# Binder variants against methylglyoxal synthase

The target is methylglyoxal synthase from Clostridia.

Target sequence: MNIGIISHNNKKELIENFCIAYKRVLGKHSIYATGVTGRRIEEVTNLKVNKFLPGSIGGGRQFIEMIEDNRMDVVIFFYNPSMASTEKPDIYEIMNQCDAYCIPMATNIATAEALIMGLEHGDLEWRNHK

Starting binder sequence: MKKYKAVIFVQTPDGLNAYRRADVYVDDNGRISGDDEVLPSDKDLYVLAYDDEGDVVARQQIR

All structures here are models, and every effect on binding is a prediction, not a measurement.

## Y to L at position 50, R to N at position 59

Binder Y50 rests on target I20 and A21, while R59 hydrogen-bonds to target Y22 and forms a salt bridge with E113. With L50 and N59, how does binding compare with the starting design?

Result: It is predicted to be far worse, with no reliable placement. Losing the ring or the charge could be responsible.

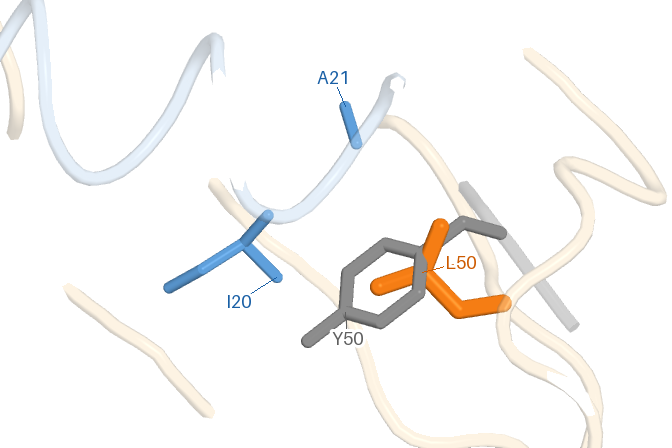
Y to L at position 50 near target I20 and A21, with the old side chain gray, the new one orange and target residues blue. Dashes in these pictures mark polar contacts in a single prediction; the text goes by what most predictions agree on, which may be fewer bonds.

## N to Q at position 17, Y to R at position 50

Binder N17 hydrogen-bonds to target K11, and Y50 covers target I20 and A21. Which way does affinity move with Q17 and R50?

Result: Sharply downward in the prediction, leaving no dependable pose. A charge may suit that nonpolar patch poorly, though Q17 could also contribute.

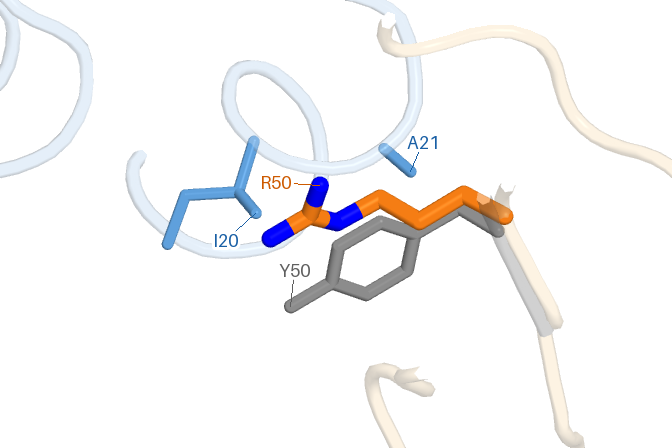
Y to R at position 50, beside target I20 and A21.

## V to L at position 7, D to Q at position 14

Binder V7 touches target N17 and I20. D14, in a loop, makes a backbone hydrogen bond to target K11 and touches P81. Do L7 and Q14 enhance binding?

Result: No, predicted binding is greatly diminished and the pose is uncertain. Crowding or a disturbed loop could explain it.

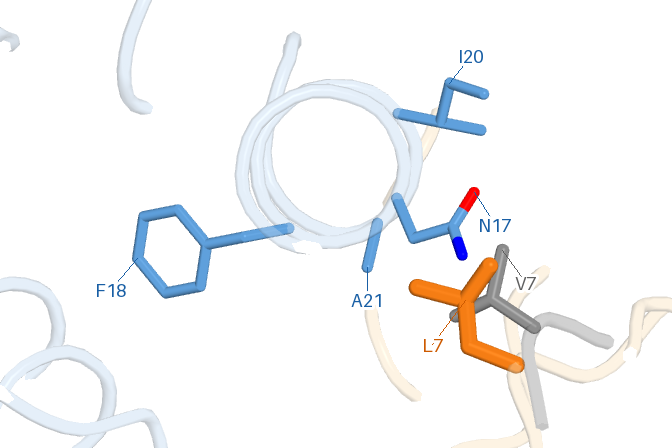
V to L at position 7, near target N17, I20 and A21.

## V to S at position 7

Binder V7, on the first strand, meets target N17 and I20. Does serine here damage binding?

Result: It doesn't; predicted binding is stable. S7 hydrogen-bonds to the backbone of target N17, perhaps offsetting the lost I20 contact. Binder R21 now leans on target N17 but loses its salt bridge to E16. The working design keeps V7.

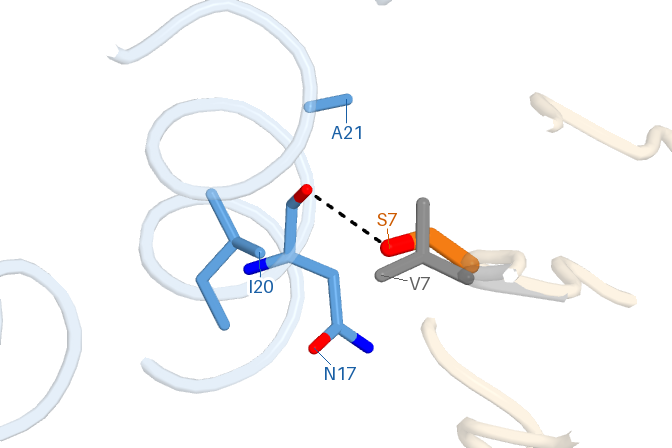
V to S at position 7, near target N17, I20 and A21.

## Y to R at position 46, Y to L at position 50

Binder Y46 lies against target I109 and E113, hydrogen-bonding to the latter, and Y50 covers target I20 and A21. Do R46 and L50 favor or disfavor the complex?

Result: It is strongly disfavored in the model, with no credible pose. Two rings go at once, so neither can be singled out.

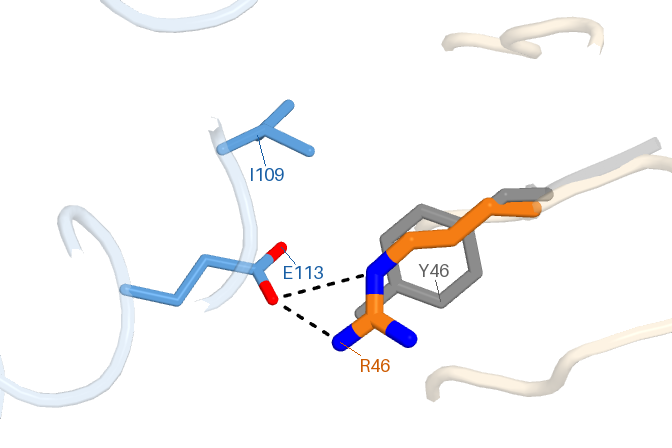
Y to R at position 46, beside target I109 and E113.

## V to W at position 56

Binder V56 sits in a loop against target A21 and Y22. What would happen with tryptophan there?

Result: Binding is expected to weaken greatly, and no clear pose emerges. The large ring probably cannot fit the space valine fills.

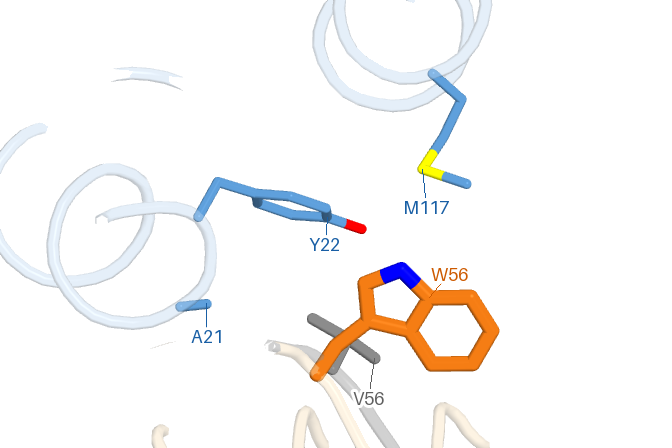
V to W at position 56, near target A21, Y22 and M117.

## L to Y at position 16, N to D at position 17

Binder L16 grazes target K11 and L14, and binder N17 hydrogen-bonds to K11. How does a variant with Y16 and D17 compare with the working design?

Result: It is predicted to bind comparably. Y16 only brushes target L14, while D17 forms a salt bridge with K11, apparently trading one polar contact for another. Neither is kept.

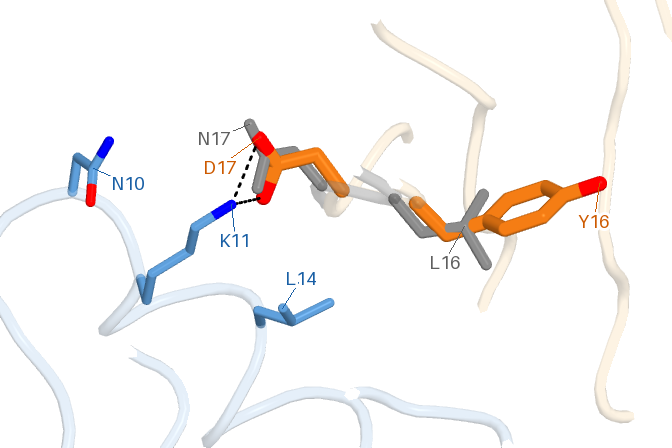
N to D at position 17 and L to Y at position 16, near target K11 and L14.

## I to V at position 8, F to A at position 9

Binder I8 skims target N17, while F9 presses on target L14, N17 and I109. Which way does affinity move with V8 and A9?

Result: Upward, by prediction, and both join the working design. V8 has no steady target contact and A9 just reaches L14, but binder L16 gains a backbone hydrogen bond to target K11. Less bulk may let the binder settle better, although the two replacements cannot be separated.

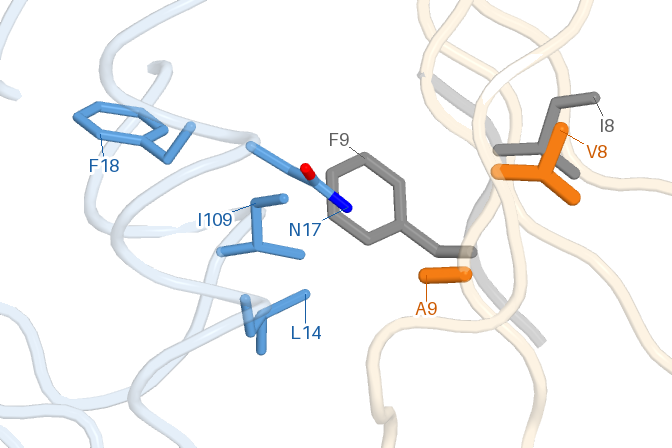
F to A at position 9 and I to V at position 8, near target L14, N17 and I109.

## V to W at position 7

Binder V7 now rests only on target N17. Does tryptophan enhance binding?

Result: No, predicted binding is diminished. W7 reaches target I109 and hydrogen-bonds to the backbone of target N17, but binder L48 loses target E113 and V56 loses A21. The ring may push the neighboring surface away.

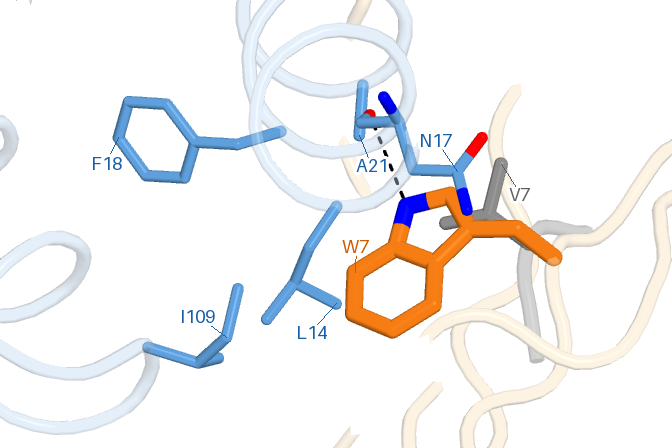
V to W at position 7, near target N17, A21 and I109.

## N to E at position 17, V to L at position 56

Binder N17 touches and hydrogen-bonds to target K11, and V56 meets target A21 and Y22. Do E17 and L56 damage binding?

Result: They do; modeled binding suffers badly, with no trustworthy pose. Both side chains are longer and may overshoot their sites.

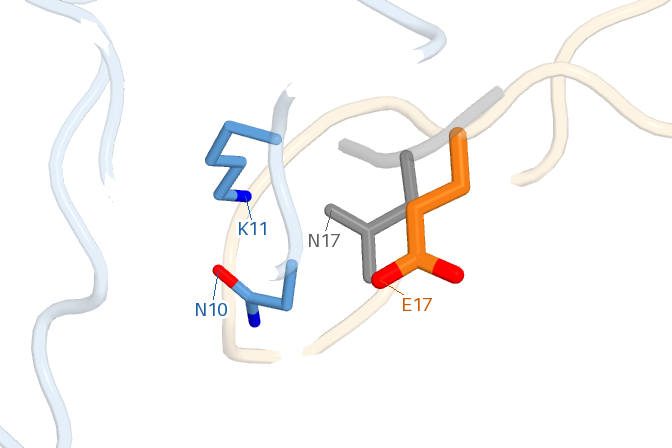
N to E at position 17, beside target N10 and K11.

## V to Q at position 7, G to I at position 54

Binder V7 contacts target N17, and the backbone of G54 hydrogen-bonds to that of target K23 and R24. Do Q7 and I54 favor or disfavor the complex?

Result: It is heavily disfavored in the prediction, and its pose is unresolved. Glycine allows backbone shapes that isoleucine resists, which may matter here, though Q7 could share the blame.

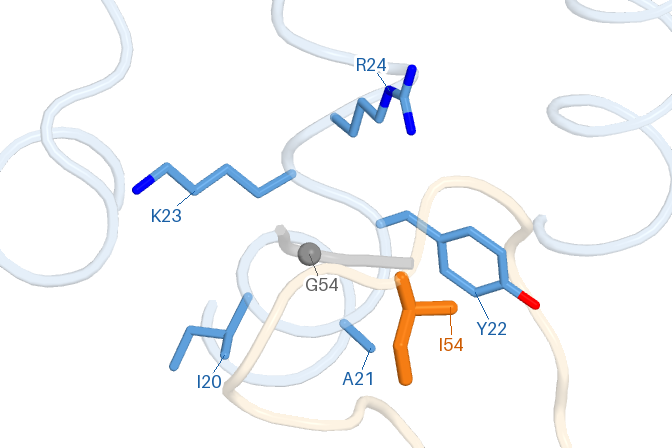
G to I at position 54, laid onto the earlier design's pose beside target K23 and R24.

## A to N at position 9

Binder A9 makes only glancing contact with target L14. What would happen with asparagine there?

Result: Binding is expected to improve, and N9 enters the working design. It nestles against target L14 and hydrogen-bonds to target N17, while binder V7 regains target I20 and L16 reaches I109. A compact amide seems to suit this partly polar site.

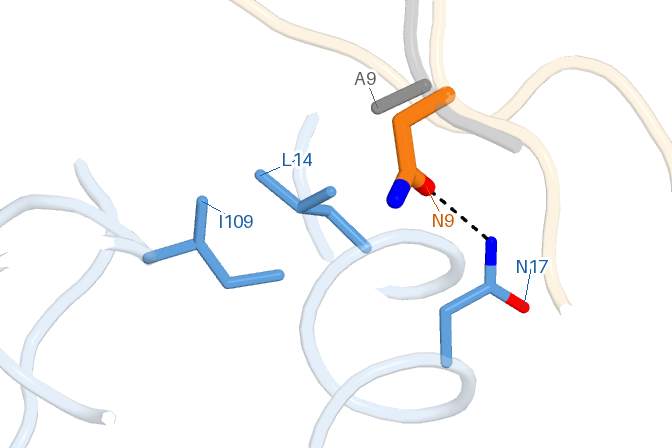
A to N at position 9, near target L14, N17 and I109.

## L to Y at position 48, V to S at position 56

Binder L48 lies on target A21 and E113, and V56 on target A21 and Y22. How does binding compare with Y48 and S56 in place?

Result: It is predicted to be much worse. Y48 contacts target A21, Y22 and I109, but S56 scarcely reaches A21, and binder Y46 loses I109 and its hydrogen bond to E113. New contacts, including a salt bridge from binder E53 to target R24, apparently cannot offset the disturbed packing.

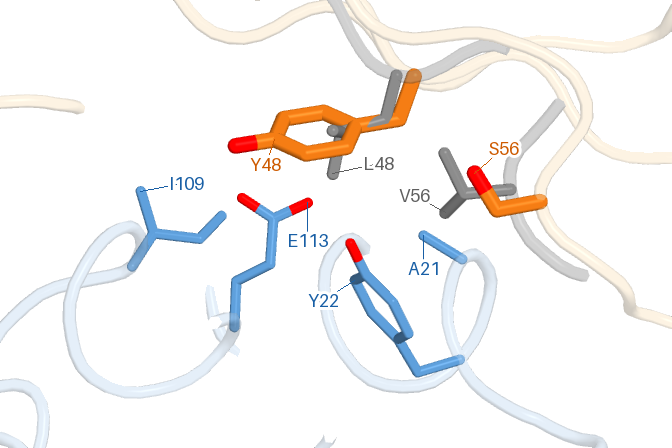
L to Y at position 48 and V to S at position 56, near target A21, Y22 and E113.

## N to T at position 9, L to D at position 16

Binder N9 engages target L14 and N17, while L16 touches target I109 and makes a backbone hydrogen bond to K11. Which way does affinity move with T9 and D16?

Result: Steeply downward in the model, with no convincing pose. Losing the amide or putting a charge beside I109 could each be costly.

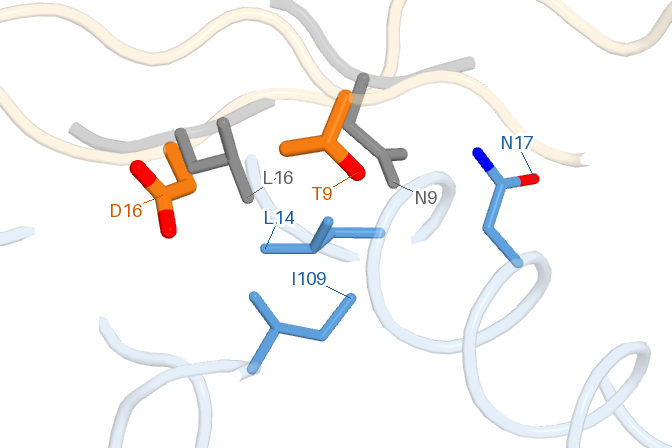
L to D at position 16 and N to T at position 9, near target L14, N17 and I109.

## G to W at position 15

Binder G15, in a loop, lightly brushes target K11. Does tryptophan enhance binding?

Result: No, predicted binding falls greatly and the binder has no secure placement. The loop may need glycine's flexibility or small size.

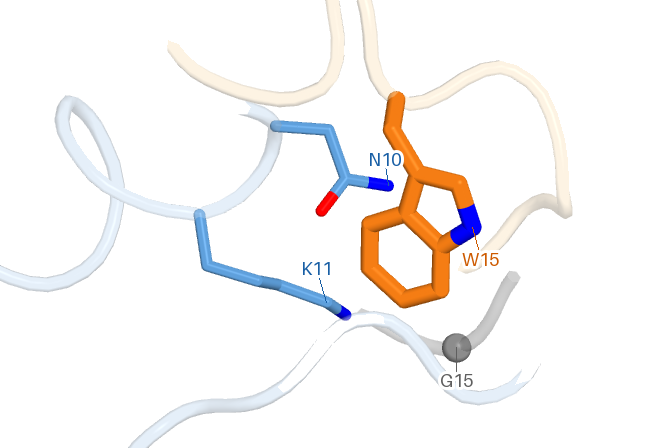
G to W at position 15, laid onto the earlier design's pose near target N10 and K11.

## R to N at position 21

Binder R21 forms a salt bridge with target E16, hydrogen-bonds to target N17 and lies along I20. Does asparagine damage binding?

Result: It does; predicted binding suffers severely. N21 only grazes target N17 and I20, and probably lacks the reach and charge to replace arginine.

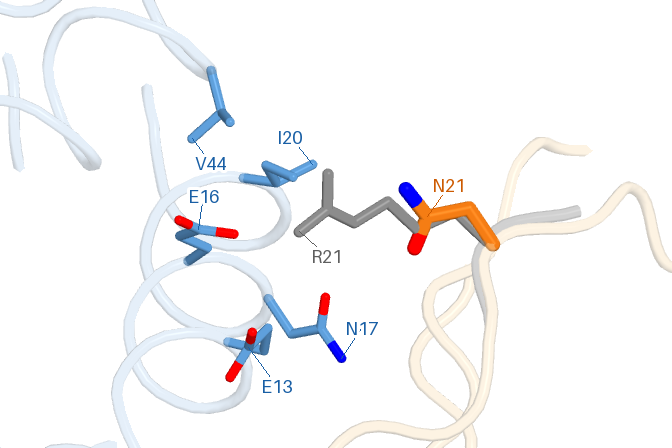
R to N at position 21, near target E16, N17 and I20.

## L to A at position 48, Y to W at position 50

Binder L48 contacts target A21 and E113, and Y50 covers target I20 and A21. Do A48 and W50 favor or disfavor the complex?

Result: It is predicted to be strongly disfavored. W50 keeps both contacts, but A48 hardly reaches E113, and binder G54 loses its backbone bonds to target K23 and R24. A gap at 48 or extra bulk at 50 may shift that loop.

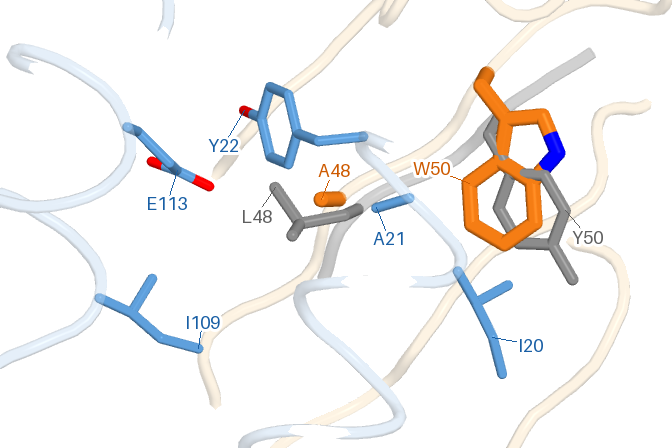
Y to W at position 50 and L to A at position 48, near target I20, A21 and E113.

## V to D at position 7

Binder V7 sits against target N17 and I20. What would happen with aspartate there?

Result: Binding is expected to weaken greatly. D7 retains only target N17. Since serine also gives up I20 without a net penalty in the starting design, a partly buried charge is the likelier problem.

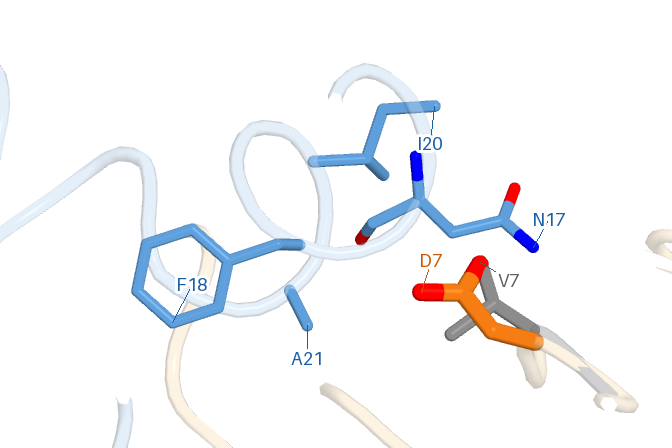
V to D at position 7, near target N17, I20 and A21.

## What the target wants

The best design carries I to V at position 8 and F to N at position 9. It has a confidently modeled interface and is predicted to bind far better than the start.

Final sequence: MKKYKAVVNVQTPDGLNAYRRADVYVDDNGRISGDDEVLPSDKDLYVLAYDDEGDVVARQQIR

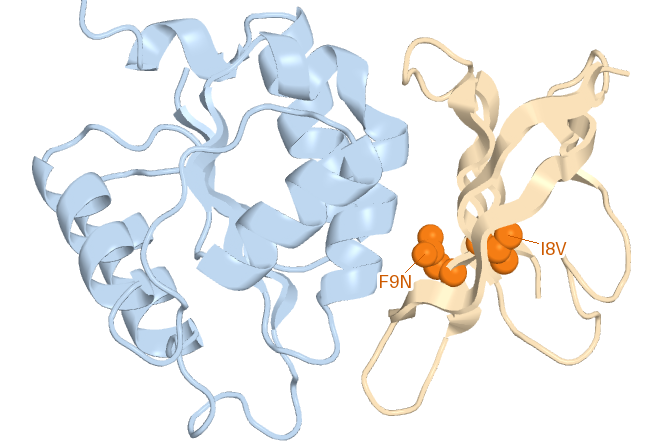
The final complex, with the target pale blue, the binder pale orange and side chains that differ from the start as orange spheres.

The predictions favor a small, uncharged side chain at binder position 7 and a compact amide at 9, both facing target N17. They favor a long, positive residue at 21 to reach target E16. Target K11 is held by binder D14, L16 and N17, with aspartate also tolerated at 17 alongside Y16.

Binder Y46, L48, Y50 and V56 cover target I20, A21, Y22 and I109, while R59 and D55 pair with target E113 and R24. The models favor keeping this arrangement, along with glycine at 15 and 54, though most of these positions are tested only in pairs and D55 not at all. They disfavor tryptophan at 7, 15 or 56, a negative charge at 7, and a short, neutral side chain at 21.